Designing a minibinder against an archaeal ferredoxin

The target was a ferredoxin from Candidatus Woesearchaeota archaeon.

Target sequence: MAKKYKIVYNRTDCIGAGACATIYSQRWVMNSSDDRADLVGGKKVGSDPETWEVEFTEEELQSFLESAKVCPVEVIHIYELETGKKVC

Starting minibinder: SVNFENVSDDDGSFEYAIKEFKKYVKKHSKLRIAFDKFVTKSKGYPNYKKSVKNLMKIFVRIIEEQQ

Computed backbone of the complex, before any changes:
Amino acid sequence: MAKKYKIVYNRTDCIGAGACATIYSQRWVMNSSDDRADLVGGKKVGSDPETWEVEFTEEELQSFLESAKVCPVEVIHIYELETGKKVC
Amino acid sequence: SVNFENVSDDDGSFEYAIKEFKKYVKKHSKLRIAFDKFVTKSKGYPNYKKSVKNLMKIFVRIIEEQQ
Repeated sequence: MAKKYKIVYNRTDCIGAGACATIYSQRWVMNSSDDRADLVGGKKVGSDPETWEVEFTEEELQSFLESAKVCPVEVIHIYELETGKKVC
Repeated sequence: SVNFENVSDDDGSFEYAIKEFKKYVKKHSKLRIAFDKFVTKSKGYPNYKKSVKNLMKIFVRIIEEQQ
């Protein structure tokens, strides 16, 4: 069975540095209206701060991890779904 | 190839590494544009140097995997 993970993304505090979209363009797309990243397949779970989540399987883990770890303001967090363990 | 794994945090060494990295990615226009934007946007934040060093490592791997 493949492990499942969750992104928790604080879009409000995204500064538009854009590396996530360069590293993992299938899931991160820069929004031209406010130059913040949009999370493809994400579900909005909060509005203050604007918070987006998406579940994914370990197949995508390395790409999501690289995009999250490069963020200079650390707005992208990854959790292991079954345990709640913070991966980054 | 250029090894960007051990860039020191002193301002002179860090700025030299940025200049050398821009040369390294010169012919990879998407990566060069992304790098320039990233440096500009992240400057002044507490994790600036760490974040730029991480991006350099990732971009080097991307380029070398294409070769």

Every structure and binding outcome here comes from prediction, and nothing was measured.

The first design changed the binder by Lys37Arg/Asn47Arg. Lys37, in helix 2, had formed a salt bridge with the target's Asp35, and Asn47, in the following loop, had hydrogen-bonded to the target's Glu74. The pair was predicted to boost binding and became the template, the design on which further changes were made. Arg37 kept the bridge and reached the target's Ala17, Met30 and Gly16 backbone, while Arg47 paired with Glu74 and lay against Pro72. Arginine can offer charge and hydrogen bonds together, which may suit both sites, though neither change was tested alone.

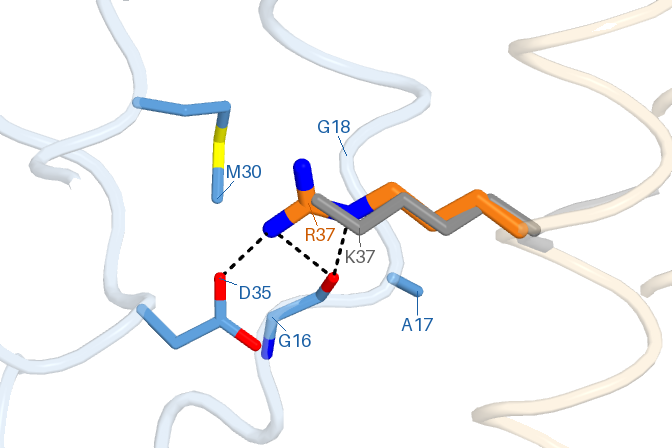
Lys37Arg near the target's Gly16, Ala17, Met30 and Asp35, with the old side chain gray, the new one orange and target residues blue. Each close-up shows one of several predicted models, with close polar atoms joined by dashes; the text follows the consensus of the predictions, so the two can differ.

Next came Leu31Asp/Phe38Asn/Asn54His/Ile58Met. In helix 2, Leu31 had grazed the target's Thr22, and Phe38 had covered its Ala17, Ala19, Val70 and Pro72. In helix 3, Asn54 had hydrogen-bonded to the target's Lys69 backbone, and Ile58 had rested on its Ile23 and Val70. The result was a large predicted loss, and the binder could not be placed reliably. Putting polar asparagine on a nonpolar patch was one plausible cause.

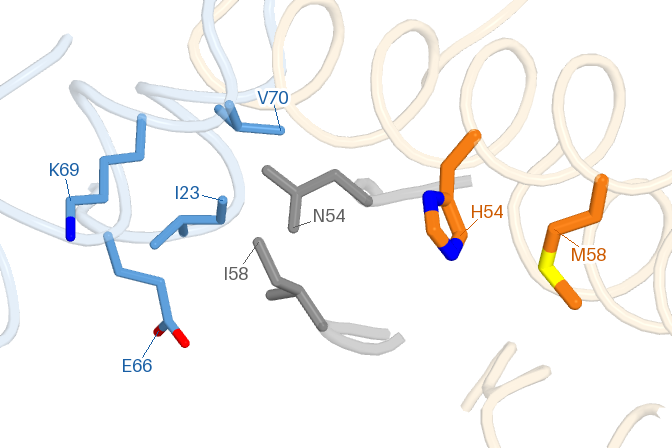
Ile58Met and Asn54His, laid onto the template's pose, near the target's Ile23, Glu66, Lys69 and Val70.

Phe38Leu then changed only the ring that covered the target's Ala17, Ala19, Val70 and Pro72. This was predicted to be advantageous and was carried forward. Leucine touched just Ala19 and Pro72, but the binder's Arg37 gained a hydrogen bond to the target's Ala17 backbone, and Arg47 bonded to the backbone of Lys69 and Cys71. Although contacts with the target's Met30 and Val70 were lost, a smaller hydrophobic residue may have let the arginines settle more favorably.

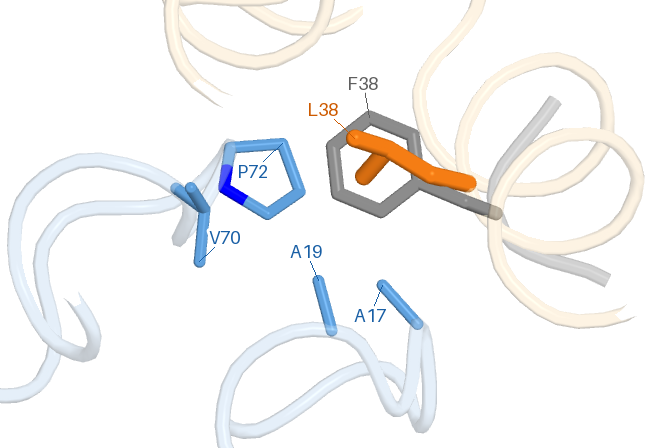
Phe38Leu beside the target's Ala17, Ala19, Val70 and Pro72.

In Arg37Ile/Tyr45Trp, the arginine being replaced had bonded to the target's Asp35 and the backbone of Gly16 and Ala17, and the loop tyrosine had lain on its Ile15 and Val73. This design badly underperformed in silico. Tryptophan kept the tyrosine's partners, but isoleucine retained only a touch on Ala17, and the binder's Arg47 lost its bonds to the target's Lys69 and Cys71. The missing polar links seemed the likelier cause, although the larger ring could not be excluded.

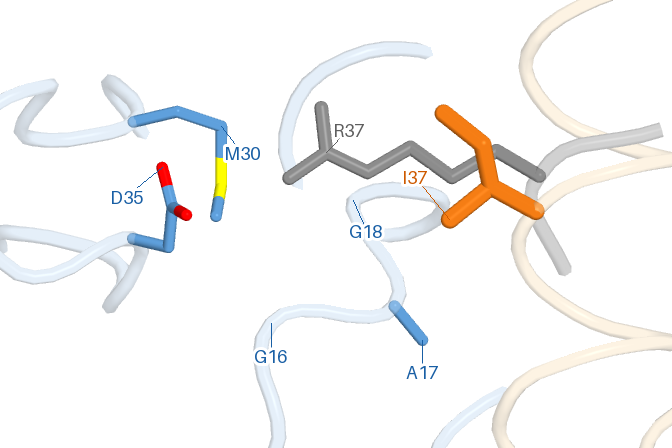
Arg37Ile near the target's Gly16, Ala17 and Asp35.

Leu38Lys/Tyr45Ala/Pro46Asn/Arg61His followed. Leu38 had sat on the target's Ala19 and Pro72, Tyr45 on its Ile15 and Val73, and Pro46 had brushed Pro72. Arg61, in helix 3, had paired with the target's Glu66. The set was predicted to be severely damaging, and no dependable binding arrangement emerged. A charge on the hydrophobic patch, the missing ring or the removal of a salt-bridging arginine could each have contributed.

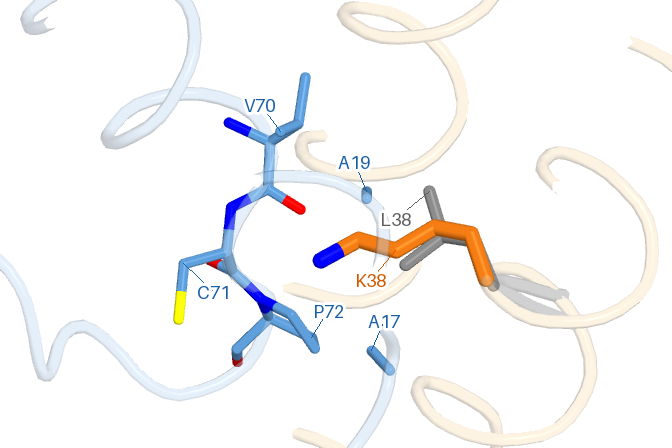
Leu38Lys, laid onto the template's pose, near the target's Ala19, Val70 and Pro72.

Another design combined Lys41Val/Arg47Gln/Ser51Asp/Leu55Val. Lys41, in helix 2, had lain along the target's Gly16 and Ala17 and paired with Asp35, while Arg47 had held its Glu74 and the nearby backbone. In helix 3, Ser51 had nestled against the target's Val70 and Pro72, and Leu55 against its Ala19, Ile23 and Val70. These changes were expected to reduce affinity sharply, leaving the binder's position uncertain. Trading away positive charge and adding an aspartate probably suited this acidic surface poorly.

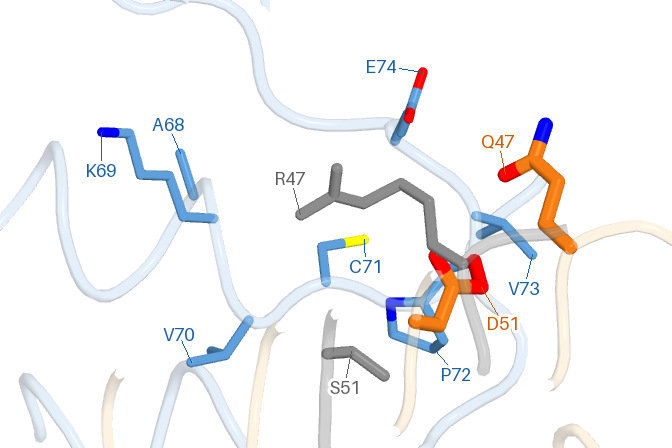
Arg47Gln and Ser51Asp along the target's stretch from Ala68 to Glu74.

Ile62Arg altered a helix 3 residue that had made no lasting contact with the target. It was predicted to be tolerated, with essentially no change, and the template stayed as it was. The arginine leaned on the target's Ile23 and hydrogen-bonded to its backbone, so new contacts alone did not guarantee a predicted gain.

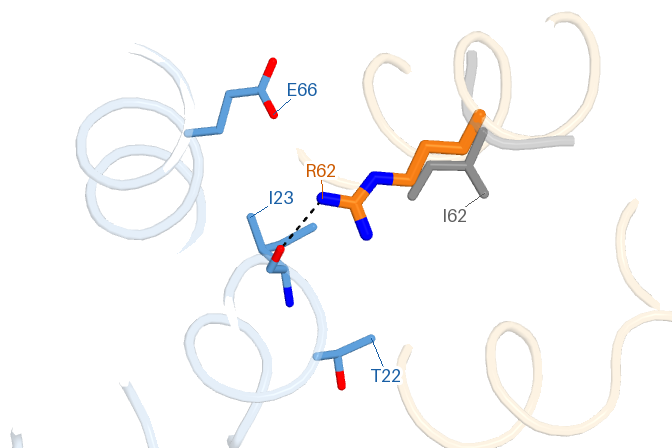
Ile62Arg near the target's Thr22, Ile23 and Glu66.

Then came Ala34Gln/Pro46Arg/Leu55Ala/Ile58Val. Ala34, in helix 2, had touched the target's Thr22, and Pro46 had skimmed its Pro72. Leu55 had covered the target's Ala19, Ile23 and Val70, and Ile58 its Ile23 and Glu66. The combination was predicted to diminish binding greatly. Gln34 added a hydrogen bond to Thr22 and Val58 kept the old partners, but Arg46 found no stable partner and Ala55 scarcely reached Val70. Hollowing out the hydrophobic contact at position 55 was a likely contributor.

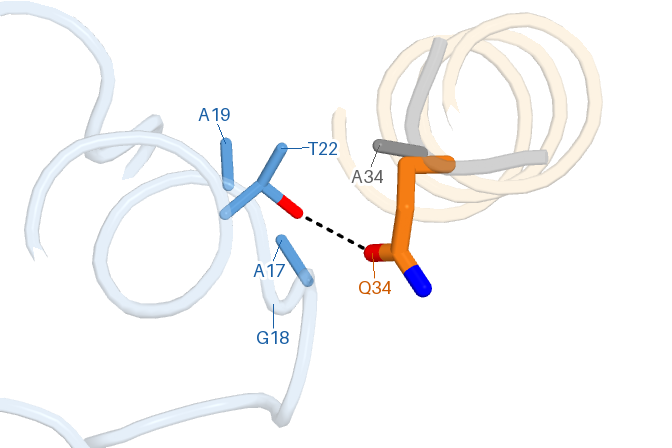
Ala34Gln beside the target's Ala17, Gly18, Ala19 and Thr22.

Val2Phe/Asp10Glu/Leu31Tyr/Ile62Arg changed two loop residues and one each in helices 2 and 3, none of which had been in sustained contact with the target. This design outperformed the template in silico and replaced it. Phe2, Glu10 and Tyr31 still made no regular contact, while Arg62 met the target's Ile23 as before and now also formed a salt bridge with Glu66. That bridge may have helped, but Ile62Arg alone had been neutral, so the other changes probably mattered in ways the contacts did not reveal.

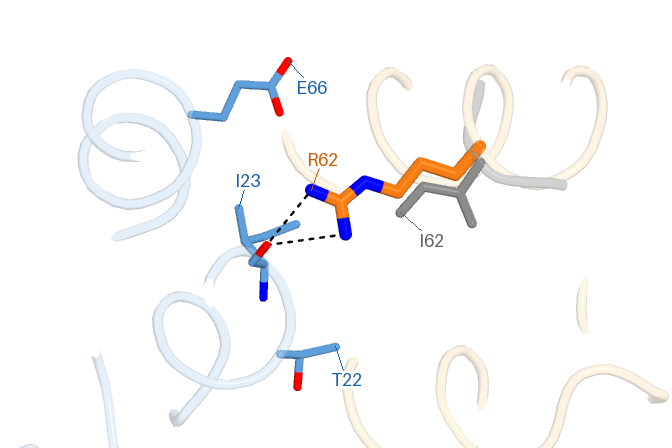
Ile62Arg with the target's Thr22, Ile23 and Glu66.

Lys41Met/Asn54Leu replaced the lysine that had run past the target's Gly16 and Ala17 to Asp35, and the asparagine that had bonded to its Lys69 backbone. A predicted loss followed. Met41 lay on the target's Ile15, Gly16 and Ala17, and Leu54 on its Lys69 and Val70, but the old polar links were gone. The binder's Arg37 also let go of Asp35. The added nonpolar contact apparently could not make up for this.

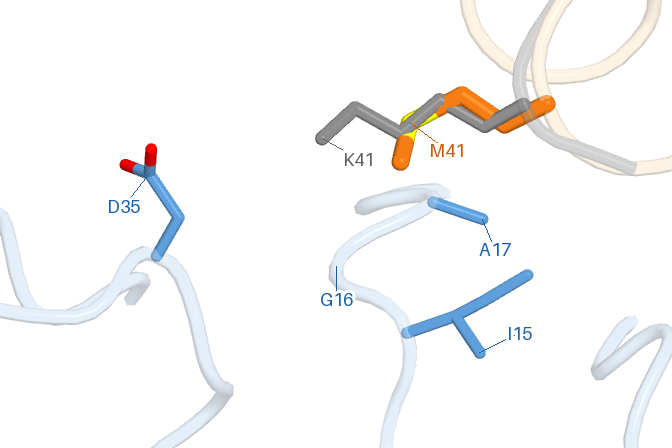
Lys41Met near the target's Ile15, Gly16, Ala17 and Asp35.

With Arg37Leu/Arg61Asn, the changes fell on arginines that had paired with the target's Asp35 and Glu66, the former also bonding to the Gly16 and Ala17 backbone. The design was expected to reduce affinity. Leu37 merely rested on Ala17, and Asn61 no longer held the target, suggesting that one or both acidic sites needed a long, positive partner.

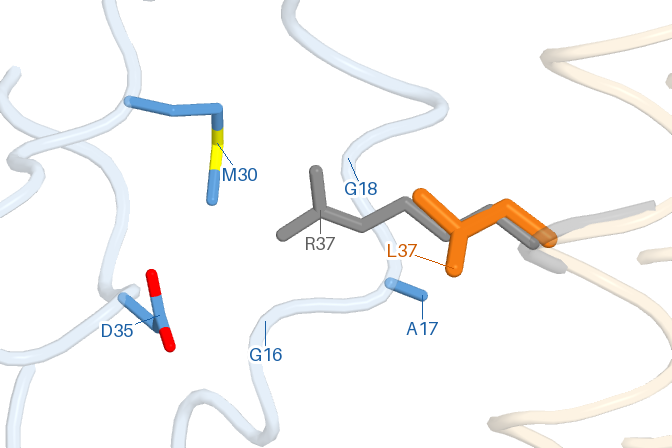
Arg37Leu near the target's Gly16, Ala17 and Asp35.

Tyr45Val/Arg62Gln exchanged the ring on the target's Ile15 and Val73 and the arginine that had engaged its Ile23 and Glu66. It underperformed in silico. Val45 only brushed the target's Pro72, and Gln62 kept the backbone bond to Ile23 without the salt bridge. The binder's Leu38 also slid from the target's Ala19 and Pro72 to Ala17. Lost hydrophobic cover and lost charge may both have played a part.

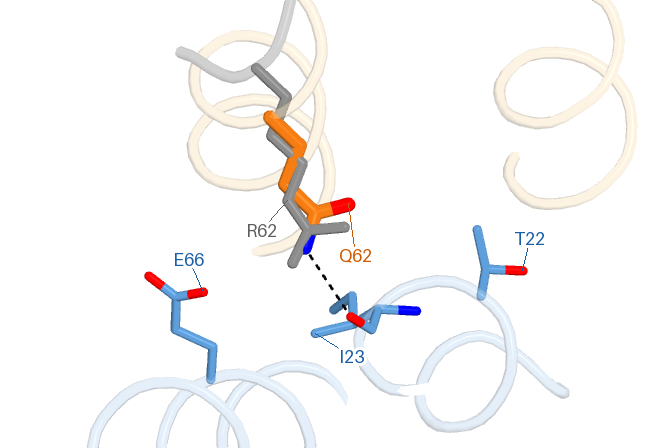
Arg62Gln near the target's Thr22, Ile23 and Glu66.

Ser51Leu/Arg62Trp changed the serine against the target's Val70 and Pro72, along with that same arginine beside its Ile23 and Glu66. The pair was predicted to be highly damaging, and no convincing complex was obtained. Leucine may have been too large for the serine's place, though tryptophan also added bulk and removed a charge.

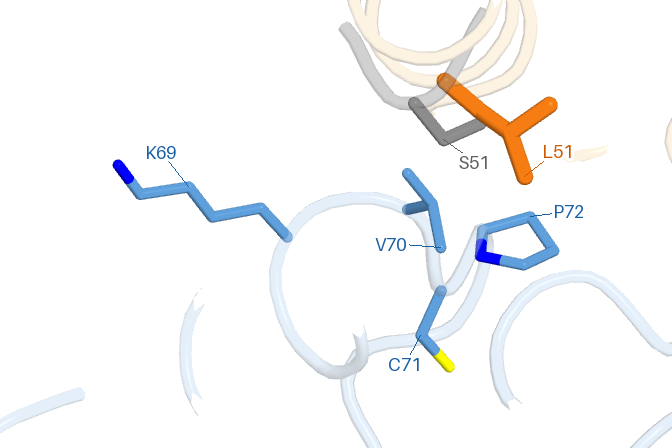
Ser51Leu beside the target's Lys69, Val70, Cys71 and Pro72.

In Arg37Gln/Arg47Lys, Arg37 had held the target's Asp35 and the Gly16 and Ala17 backbone, and Arg47 had held its Pro72 and Glu74. This was predicted to diminish binding. Gln37 preserved the backbone hydrogen bonds but could not form a salt bridge. Lys47 still touched Pro72 and Glu74, yet lost the salt bridge and the main-chain bond to Pro72. Even chemically similar residues seemed unable to do everything these arginines had done.

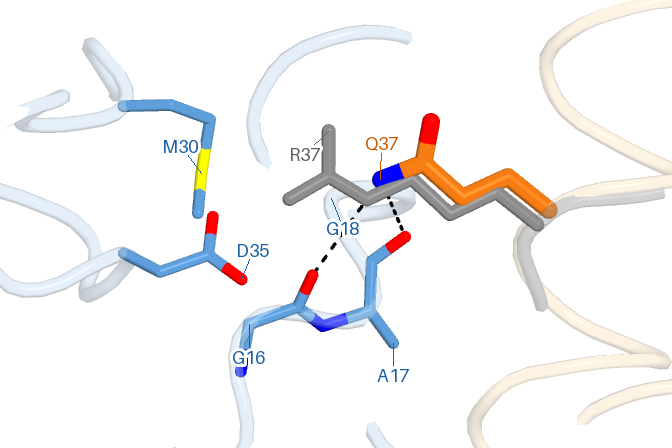
Arg37Gln near the target's Gly16, Ala17 and Asp35.

Ser51Arg changed only the serine resting on the target's Val70 and Pro72. The outcome was a large predicted loss. Arg51 made extensive contacts, bonding to the target's Lys69 and Cys71 backbone and pairing with Glu74. However, the binder's Arg47 lost its hold on Pro72, and Leu38 came off the target's Ala19. The long side chain probably displaced its neighbors, consistent with the poor predictions for designs carrying aspartate or leucine here.

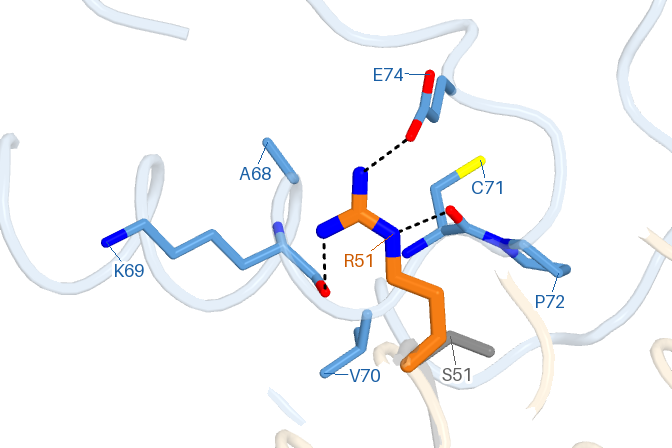
Ser51Arg among the target's Lys69, Val70, Cys71, Pro72 and Glu74.

Ala34Gln was then tried by itself, replacing the methyl group that had touched the target's Thr22. It was expected to reduce affinity. Glutamine hydrogen-bonded to Thr22 and the target's Ala17 backbone and pressed on Gly18 and Ala19, while the binder's Leu55 lost contact with Ala19. The extra bulk may have disturbed a close fit, and may also have hurt the earlier design that included it.

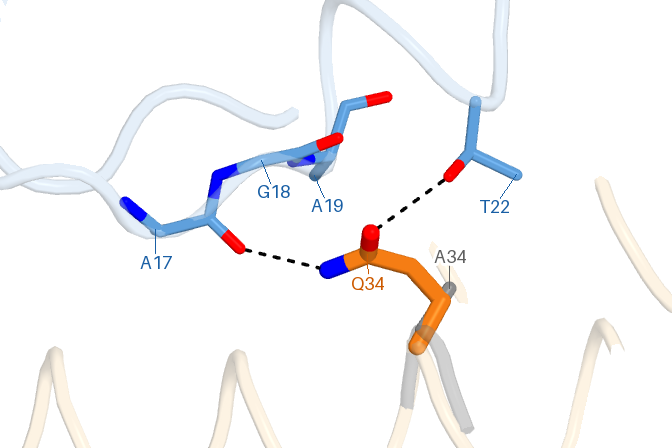
Ala34Gln against the target's Ala17, Gly18, Ala19 and Thr22.

Arg47Val/Asn54Phe replaced the arginine on the target's Pro72 and Glu74 and the asparagine bonded to its Lys69 backbone. The design was predicted to be damaging. Val47 still touched Pro72 and Glu74, and Phe54 spread over the target's Glu66, Lys69 and Val70, but the salt bridge and backbone hydrogen bonds disappeared. Again, nonpolar contact seemed a poor substitute for polar links.

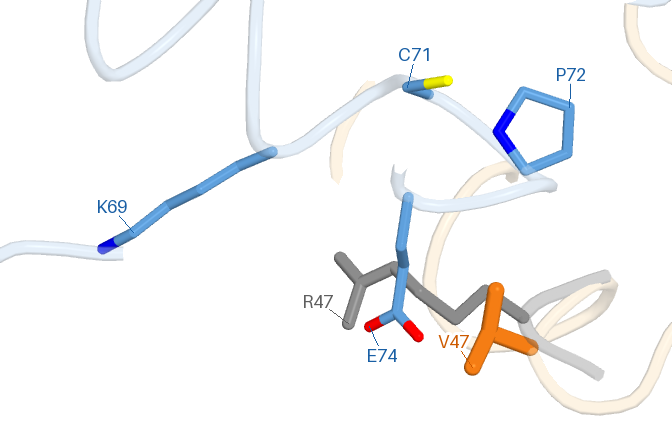
Arg47Val near the target's Lys69, Cys71, Pro72 and Glu74.

The best design overall therefore carried Val2Phe/Asp10Glu/Leu31Tyr/Lys37Arg/Phe38Leu/Asn47Arg/Ile62Arg. It far outperformed the starting binder in silico, and its interface was modelled with confidence.

Final sequence: SFNFENVSDEDGSFEYAIKEFKKYVKKHSKYRIAFDRLVTKSKGYPRYKKSVKNLMKIFVRRIEEQQ

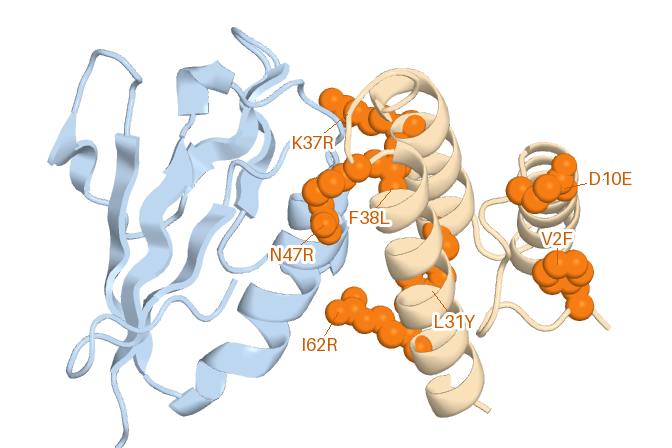
The whole final complex, with the target pale blue, the binder pale orange and side chains that differ from the start as orange spheres.

For this target, the predictions favored a hydrophobic center of moderate bulk. The binder's Leu38, Leu55, Ile58 and Phe59 covered the surface formed by the target's Ala19, Thr22, Ile23, Val70 and Pro72, with leucine preferred to phenylalanine at position 38. The binder's Tyr45 added a ring over the target's Ile15 and Val73. Small residues were favored at binder positions 34 and 51, where the helices approached the target's Thr22 and Pro72.

Around that center, the predictions favored long, positive side chains: the binder's Arg37 and Lys41 for the target's Asp35, Arg47 for Glu74, and Arg61 and Arg62 for Glu66. Hydrogen bonds to the target's backbone, from the binder's Arg37, Asn54 and Arg62, accompanied these pairs. Much of this evidence came from combined changes, so individual contributions remained uncertain. The predictions argued against neutralizing those charges, putting polar residues in the center, shrinking Leu55 or Tyr45, and enlarging Ala34 or Ser51, even when the larger side chain made new contacts.